# Substitutions in an antibody Fv modelled against an actinomycete acyl carrier protein

The binder covers one helix of an acyl carrier protein from Actinomycetes, together with the loops and short helical turns beside it. Along this surface, hydrophobic side chains are interspersed with glutamates. All structures and outcomes are computed, so each change in binding is a prediction and not a measurement.

Target sequence: MRTTSKSAMDGVIDFLRQRSPAVDGTDWSQDLIDMRILDSLAFVEFMFLLEELSGAQIDPQMIDVENFRTLERIDRAFFGGKGT

Starting Fv: VH: DVQLVESGGGLVQPGGSRKLSCAASGFTFSDHYMHWVRQAPEMGLEWVAYITKYLAKTYYGDTVKGRFTISRDNPKNTLFLQMTSLRSEDTAMYYCARGGRPYNEPGRTLVYWGQGTSVTVSS VL: NIMLTQSPSSLAVSAGERVTMSCKSTQSLLIDFYGINLLAWYQQKPGQSPKLLIYWGSNRYSGVPDRFTGSGSGTDFTLTINSVQPEDLAVYYCHQTQRPITFGGGTKLEIK

Numbering is sequential along each chain. Binder residues carry the prefix VH or VL, and residues without one belong to the target. Each trial modifies the parent, meaning the best design so far, and its substitutions are carried forward only where stated.

Trial 1. VH Tyr54Asn, VH Pro106Lys, VL Ser28Asn and VL Leu30Thr are made together. VH Tyr54, in CDR-H2, lies against Leu49 and Glu52 and hydrogen-bonds to Glu52 through its backbone. VL Ser28 touches Gln61, and the other two only graze the target. Given these substitutions, the variant is expected to fall short of the parent in binding. Both new VL residues hydrogen-bond to Gln61, but VH Asn54 disengages, and VH Thr52 and VH Leu55 lose their bonds to Glu52. The losses around Glu52 probably outweigh the gains.

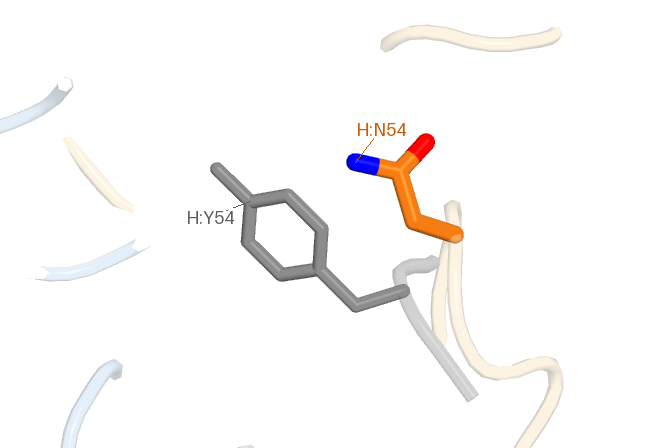
VH Tyr54Asn, with the old binder laid onto the new pose, the old side chain gray and the new one orange; target residues, blue in close-ups, are too distant to be drawn here. Here and below, any dashes link polar atoms that lie close in one sampled model; the discussion ignores those that don't recur across predictions.

Trial 2. VH Tyr54Trp enlarges the ring that rests on Leu49 and Glu52. Scored against the target, the variant shows no change in predicted affinity. Tryptophan keeps the same partners and the backbone hydrogen bond, so the extra ring surface appears to add little.

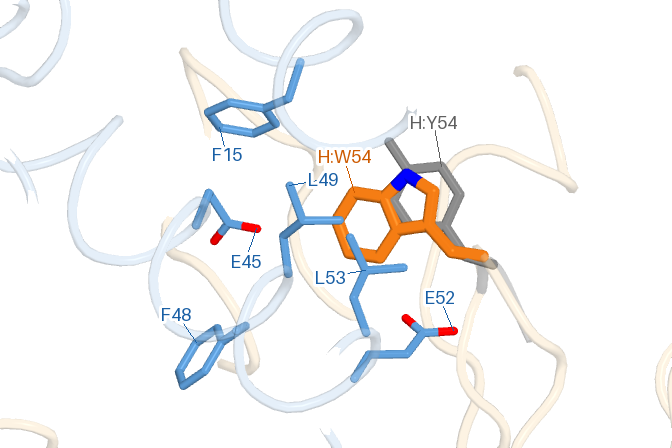
VH Tyr54Trp with target Phe48, Leu49 and Glu52.

Trial 3. VH Arg108Tyr is paired with VL Gln98Glu. The CDR-H3 arginine lies across Val44 and Phe48 and forms a salt bridge with Glu51, while the CDR-L3 glutamine touches Pro60. The variant is predicted to be a worse binder than the parent. The packing survives, but the salt bridge is gone and VL Glu98 sits near Glu51. Lost attraction and added repulsion may both contribute.

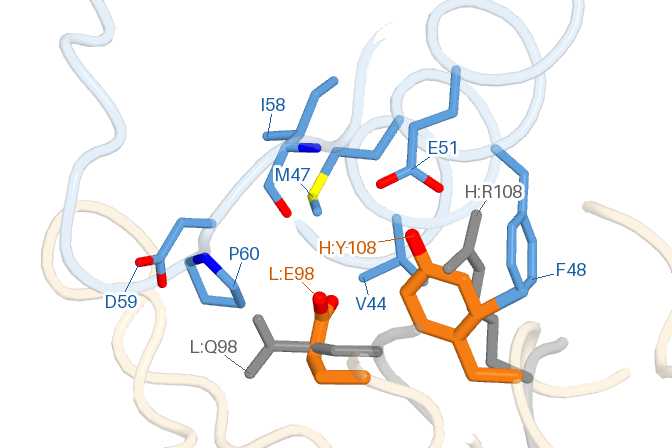
VH Arg108Tyr and VL Gln98Glu with target Val44, Phe48, Glu51 and Pro60.

Trial 4. VH Leu55Met alters a CDR-H2 residue that contacts Glu52 and Leu53 and bonds to Glu52 through its backbone. When it is modelled, the stability of the complex is essentially unaffected. Methionine reproduces these contacts, as seems reasonable for a hydrophobic side chain of similar size.

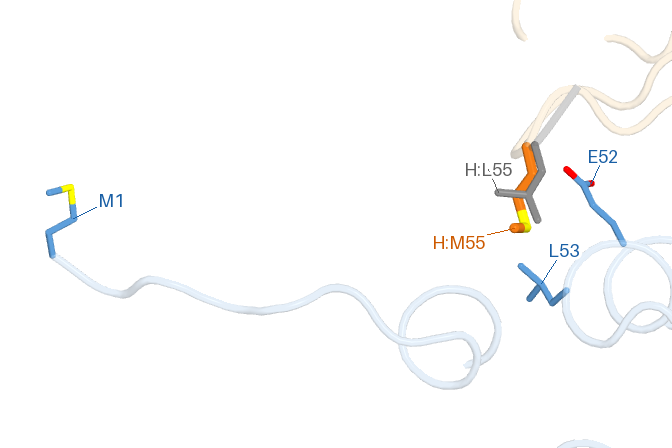
VH Leu55Met with target Met1, Glu52 and Leu53.

Trial 5. VH Pro102Leu and VL Gln98Lys replace a CDR-H3 proline that brushes Glu45 and the glutamine beside Pro60. Given this pair, the variant is expected to fall far short of the parent. No reliable pose emerges, so contacts cannot explain the result, and neither substitution can be singled out.

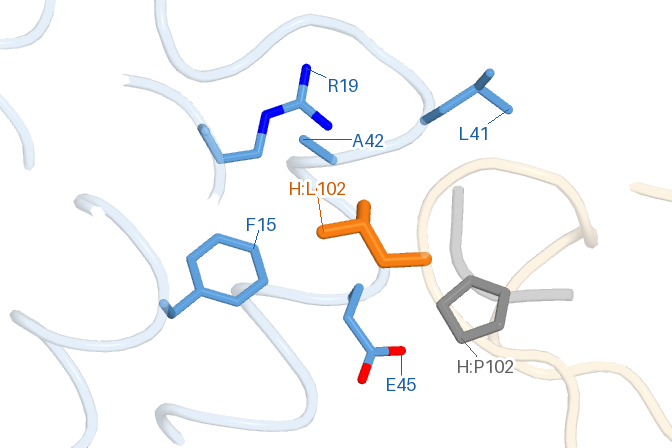
VH Pro102Leu with target Phe15, Leu41 and Glu45.

Trial 6. VH Pro106Lys accompanies VL Leu38Phe. The CDR-H3 proline scarcely reaches Leu41, whereas the CDR-L1 leucine sits against Val44 and Pro60. The computed result is a loss in affinity. The binding geometry is uncertain, so crowding by the phenyl ring and loosening of CDR-H3 remain conjectures.

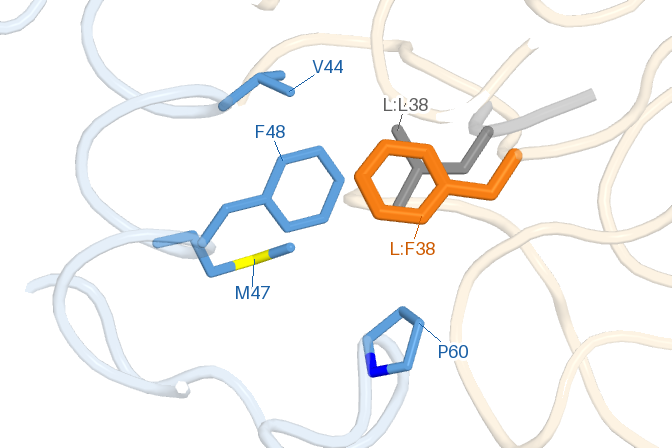
VL Leu38Phe with target Val44, Met47, Phe48 and Pro60.

Trial 7. VL Ser28Gly removes a small CDR-L1 side chain that touches Gln61. The variant is predicted to be a better binder than the parent. Glycine hardly reaches Gln61, so no new contact explains the gain, although its backbone freedom may let the loop settle more comfortably. This variant becomes the parent.

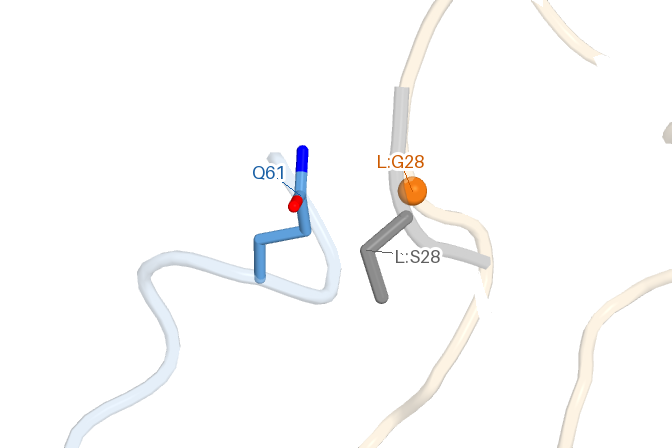
VL Ser28Gly with target Gln61.

Trial 8. VH Thr52Glu, VH Tyr54His, VH Gly107Ile and VL Ile31Tyr are combined. The first two positions hydrogen-bond to target Glu52, VH Gly107 grazes Phe48, and VL Ile31 nestles among Phe43, Met47, Pro60 and Ile63. When the set is modelled, the complex is strongly destabilized and has no dependable pose. An acid facing Glu52 and a bulky ring in the hydrophobic patch are plausible but unconfirmed causes.

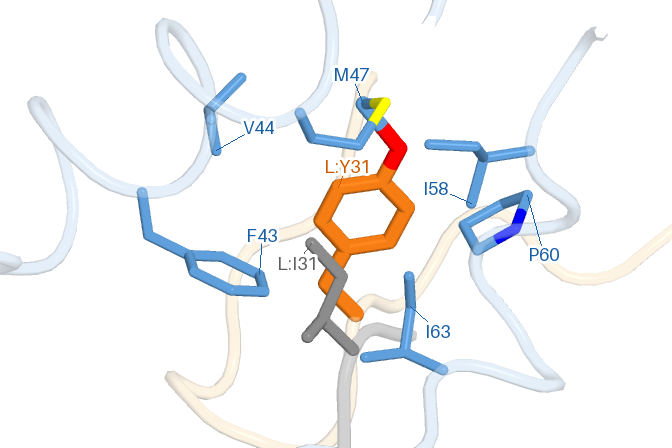
VL Ile31Tyr with target Phe43, Met47, Pro60 and Ile63.

Trial 9. The substitutions are VH Thr52Trp, VH Pro102Arg, VH Tyr103Phe and VL Gln98Lys. In the parent, the threonine bonds to Glu52, the proline contacts Glu45 and the glutamine contacts Pro60. The tyrosine lies on Phe15 and Arg19 and bonds to the Phe15 backbone. Given all four, binding is expected to fall far below that of the parent. The Fv cannot be placed with confidence, though the removal of two hydrogen-bonding hydroxyls may contribute.

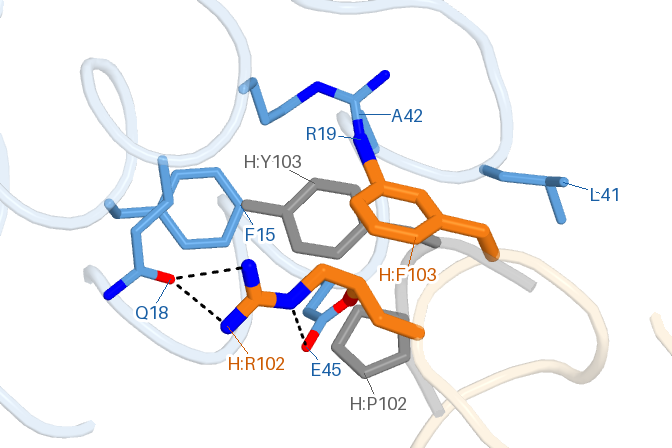
VH Tyr103Phe and VH Pro102Arg with target Phe15, Gln18, Arg19 and Glu45.

Trial 10. VH Tyr54Gly removes the ring on Leu49 and Glu52, and VL Ile36Tyr enlarges a CDR-L1 residue touching Ser40 and Val44. Scored against the target, the variant shows a large loss in predicted affinity. Its pose is unresolved, leaving open whether a gap at one site or crowding at the other is responsible.

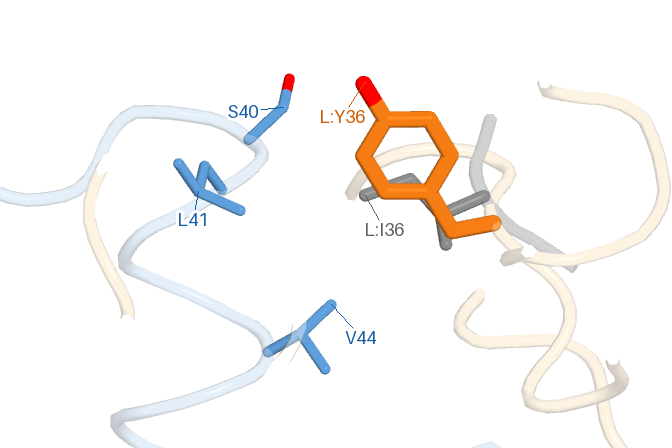
VL Ile36Tyr with target Ser40, Leu41 and Val44.

Trial 11. VL Gln98Arg puts a positive charge at the position that touches Pro60. The variant is predicted to bind less well than the parent. Arginine keeps that contact and forms a salt bridge with Asp59, but VH Pro102 leaves Glu45 and VL Leu38 leaves Val44. The long side chain may shift the Fv, costing more in packing than the ion pair returns.

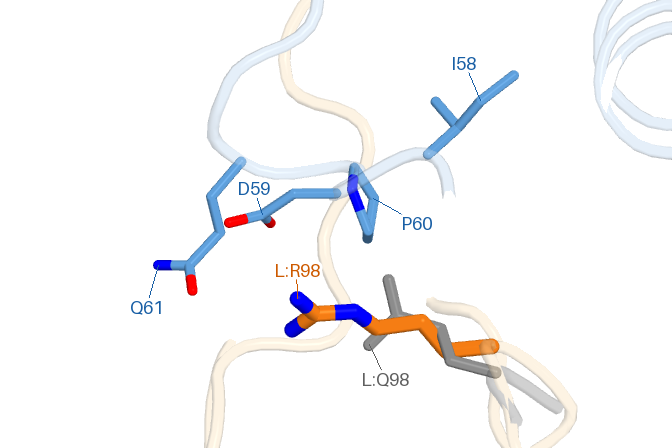
VL Gln98Arg with target Asp59, Pro60 and Gln61.

Trial 12. VH Tyr54Trp is joined by VH Arg101Phe. The tyrosine contacts Leu49 and Glu52, while the CDR-H3 arginine has no lasting partner on the target. When both are modelled, the complex is stabilized. VH Trp54 additionally reaches Phe15, Glu45 and Phe48, and VH Phe101 makes no persistent contact. Since tryptophan alone is neutral on the earlier parent in trial 2, the phenylalanine may act indirectly, perhaps by repositioning the loops. Both substitutions are carried forward.

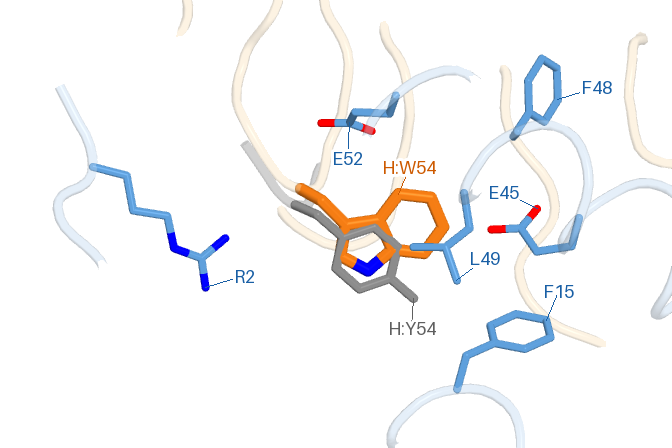
VH Tyr54Trp with target Phe15, Glu45, Phe48, Leu49 and Glu52.

Trial 13. VH Trp54Val shrinks the side chain spanning Phe15, Glu45, Phe48, Leu49 and Glu52. Given this substitution, the variant is expected to roughly equal the parent. Valine touches Glu52 and Leu53 and keeps the backbone bond to Glu52, while VH Tyr50 comes against Phe48. The retained bond and compensating packing may make the large ring dispensable.

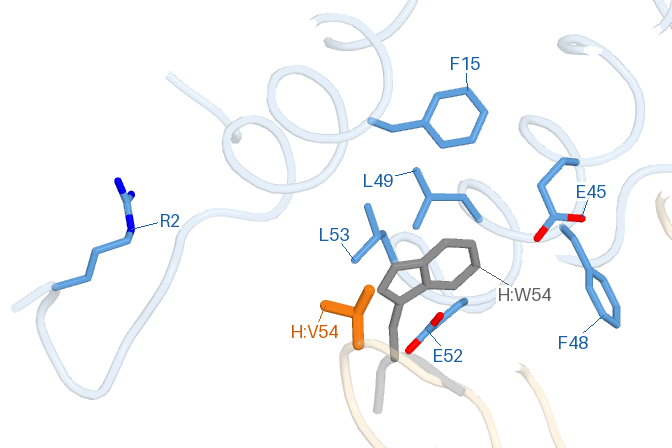
VH Trp54Val with target Phe48, Leu49, Glu52 and Leu53.

Trial 14. VH Lys53Tyr, VH Gly107Tyr, VL Tyr34Asn and VL Gln98Arg are made together. The lysine forms a salt bridge with Glu45, the glycine grazes Val44, and the glutamine touches Gln57 and Pro60. VL Tyr34 covers target Leu38, Asp39, Ser40 and Phe43 and bonds to the backbone of the first. The computed result is a large loss in affinity. No trustworthy pose is available to explain it, though VL Gln98Arg is unfavorable alone in trial 11.

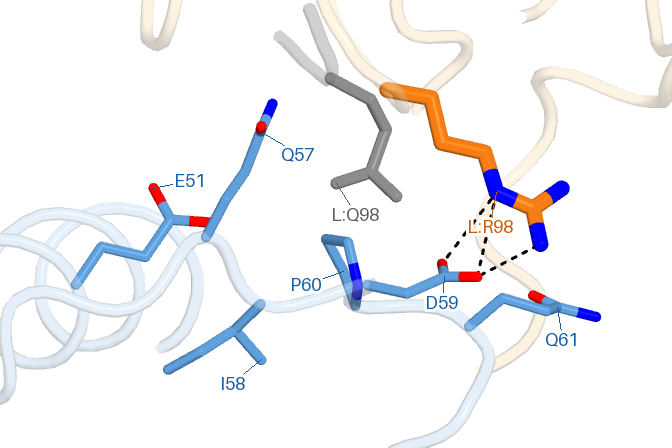
VL Gln98Arg with target Glu51, Gln57, Asp59 and Pro60.

Trial 15. VH Thr52Ser and VH Trp54Val change two residues that touch and hydrogen-bond to Glu52, the tryptophan also covering Phe48 and its neighbors. The variant is predicted to be about as good a binder as the parent. Both bonds persist, and VH Tyr50 again meets Phe48. The serine hydroxyl apparently does the work of the threonine's.

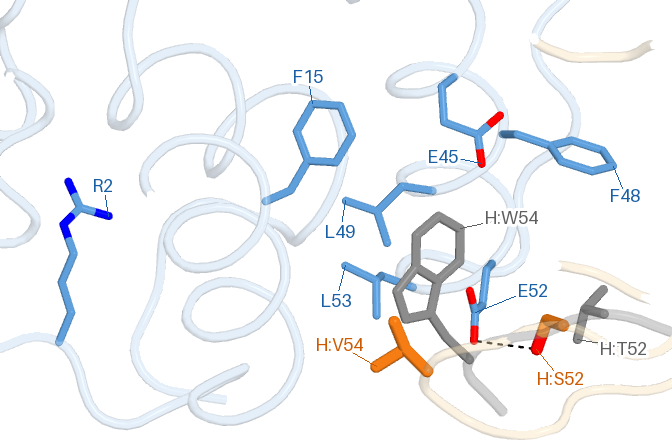
VH Trp54Val and VH Thr52Ser with target Phe48, Leu49 and Glu52.

Trial 16. The set comprises VH Tyr33Asn, VH Thr52Pro, VH Gly100Ala and VL Tyr34Phe. VH Tyr33, in CDR-H1, lies on Phe48 and bonds to its backbone and to Glu52. VH Thr52 also bonds to Glu52, VL Tyr34 bonds to the backbone of target Leu38, and the glycine has no regular partner. When these are modelled, the complex is destabilized. All those hydrogen bonds vanish and VH Asn33 loses contact, although VH Pro52 and VL Phe34 retain their packing. The missing hydroxyls are a likely collective cause.

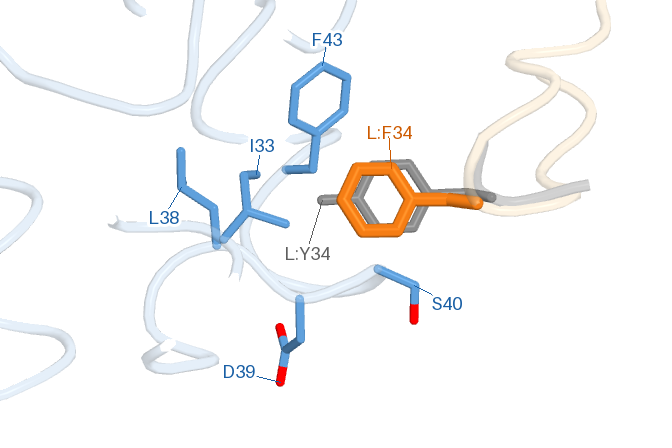
VL Tyr34Phe with target Leu38, Asp39, Ser40 and Phe43.

Trial 17. VH Thr28Asn, VH Gly99Asp, VH Asn104Gly and VL Asp32Glu alter residues in CDR-H1, CDR-H3 and CDR-L1 that make no sustained contact with the target. Given these substitutions, the variant is expected to surpass the parent. VH Asp99 and VH Phe101 now lie against Phe48, although the salt bridge from VH Lys53 to Glu45 is lost. A reshaped CDR-H3 may enclose Phe48 better, but no single substitution can be credited. All four are carried forward.

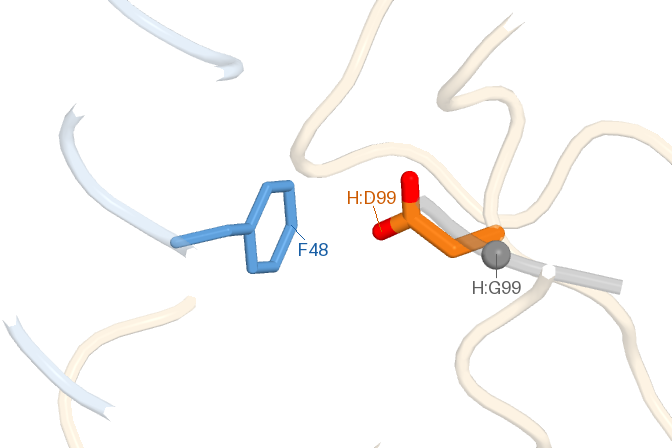
VH Gly99Asp with target Phe48.

Trial 18. VH Thr52Ile replaces the threonine that touches and hydrogen-bonds to Glu52 with another branched residue. Scored against the target, the variant shows a large loss in predicted affinity. Isoleucine still touches Glu52 but cannot bond to it, and VH Tyr33 and VH Trp54 both release Phe48. The hydroxyl probably both satisfies the carboxylate and holds the neighboring rings in register.

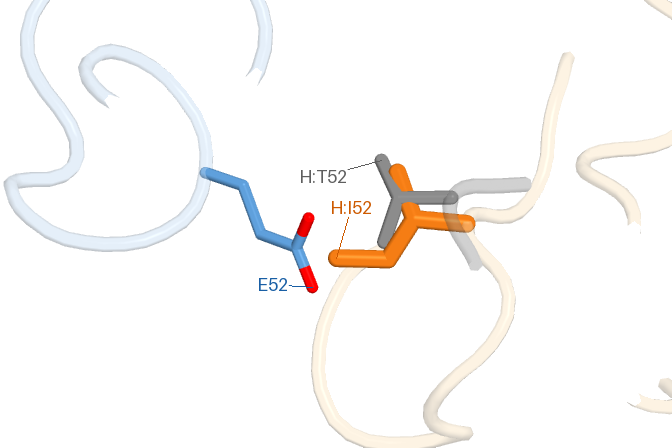
VH Thr52Ile with target Glu52.

The best design overall comes from trial 17 and is predicted to bind far better than the starting Fv, with a confidently modelled interface. It carries VH Thr28Asn, VH Tyr54Trp, VH Gly99Asp, VH Arg101Phe, VH Asn104Gly, VL Ser28Gly and VL Asp32Glu.

Final Fv: VH: DVQLVESGGGLVQPGGSRKLSCAASGFNFSDHYMHWVRQAPEMGLEWVAYITKWLAKTYYGDTVKGRFTISRDNPKNTLFLQMTSLRSEDTAMYYCARDGFPYGEPGRTLVYWGQGTSVTVSS VL: NIMLTQSPSSLAVSAGERVTMSCKSTQGLLIEFYGINLLAWYQQKPGQSPKLLIYWGSNRYSGVPDRFTGSGSGTDFTLTINSVQPEDLAVYYCHQTQRPITFGGGTKLEIK

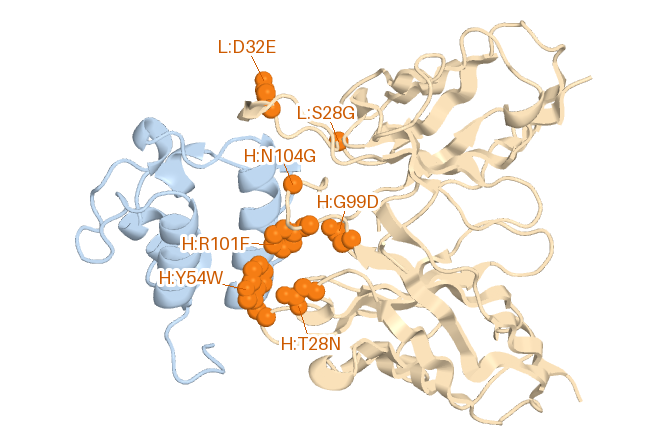
The final complex, with the target pale blue, the binder pale orange and side chains that differ from the start as orange spheres.

The predictions favor a binder that surrounds target Glu52 with hydrogen bonds and covers Phe48. This calls for tyrosine at VH 33 and a small hydroxyl residue, threonine or serine, at VH 52. VH 54 and VH 55 bond through their backbones and are more permissive, accepting tyrosine, tryptophan or valine at the first and leucine or methionine at the second. In the final model, VH Asp99 and VH Phe101 add cover over Phe48, and VH Arg108 supplies both packing and a countercharge for Glu51.

On the VL side, the predictions favor keeping aliphatic residues at VL 31, VL 36 and VL 38, tyrosine at VL 34 and neutral glutamine at VL 98. VL Trp56 also covers the helix, though it is never varied. Each predicted gain includes a change at the margin of the interface, such as glycine at VL 28. The models disfavor losing the VH 52 hydroxyl and placing arginine at VL 98, even with its new salt bridge. Other charges at VL 98 and aromatic rings at the three aliphatic VL positions also appear best avoided, although that evidence comes only from combined substitutions.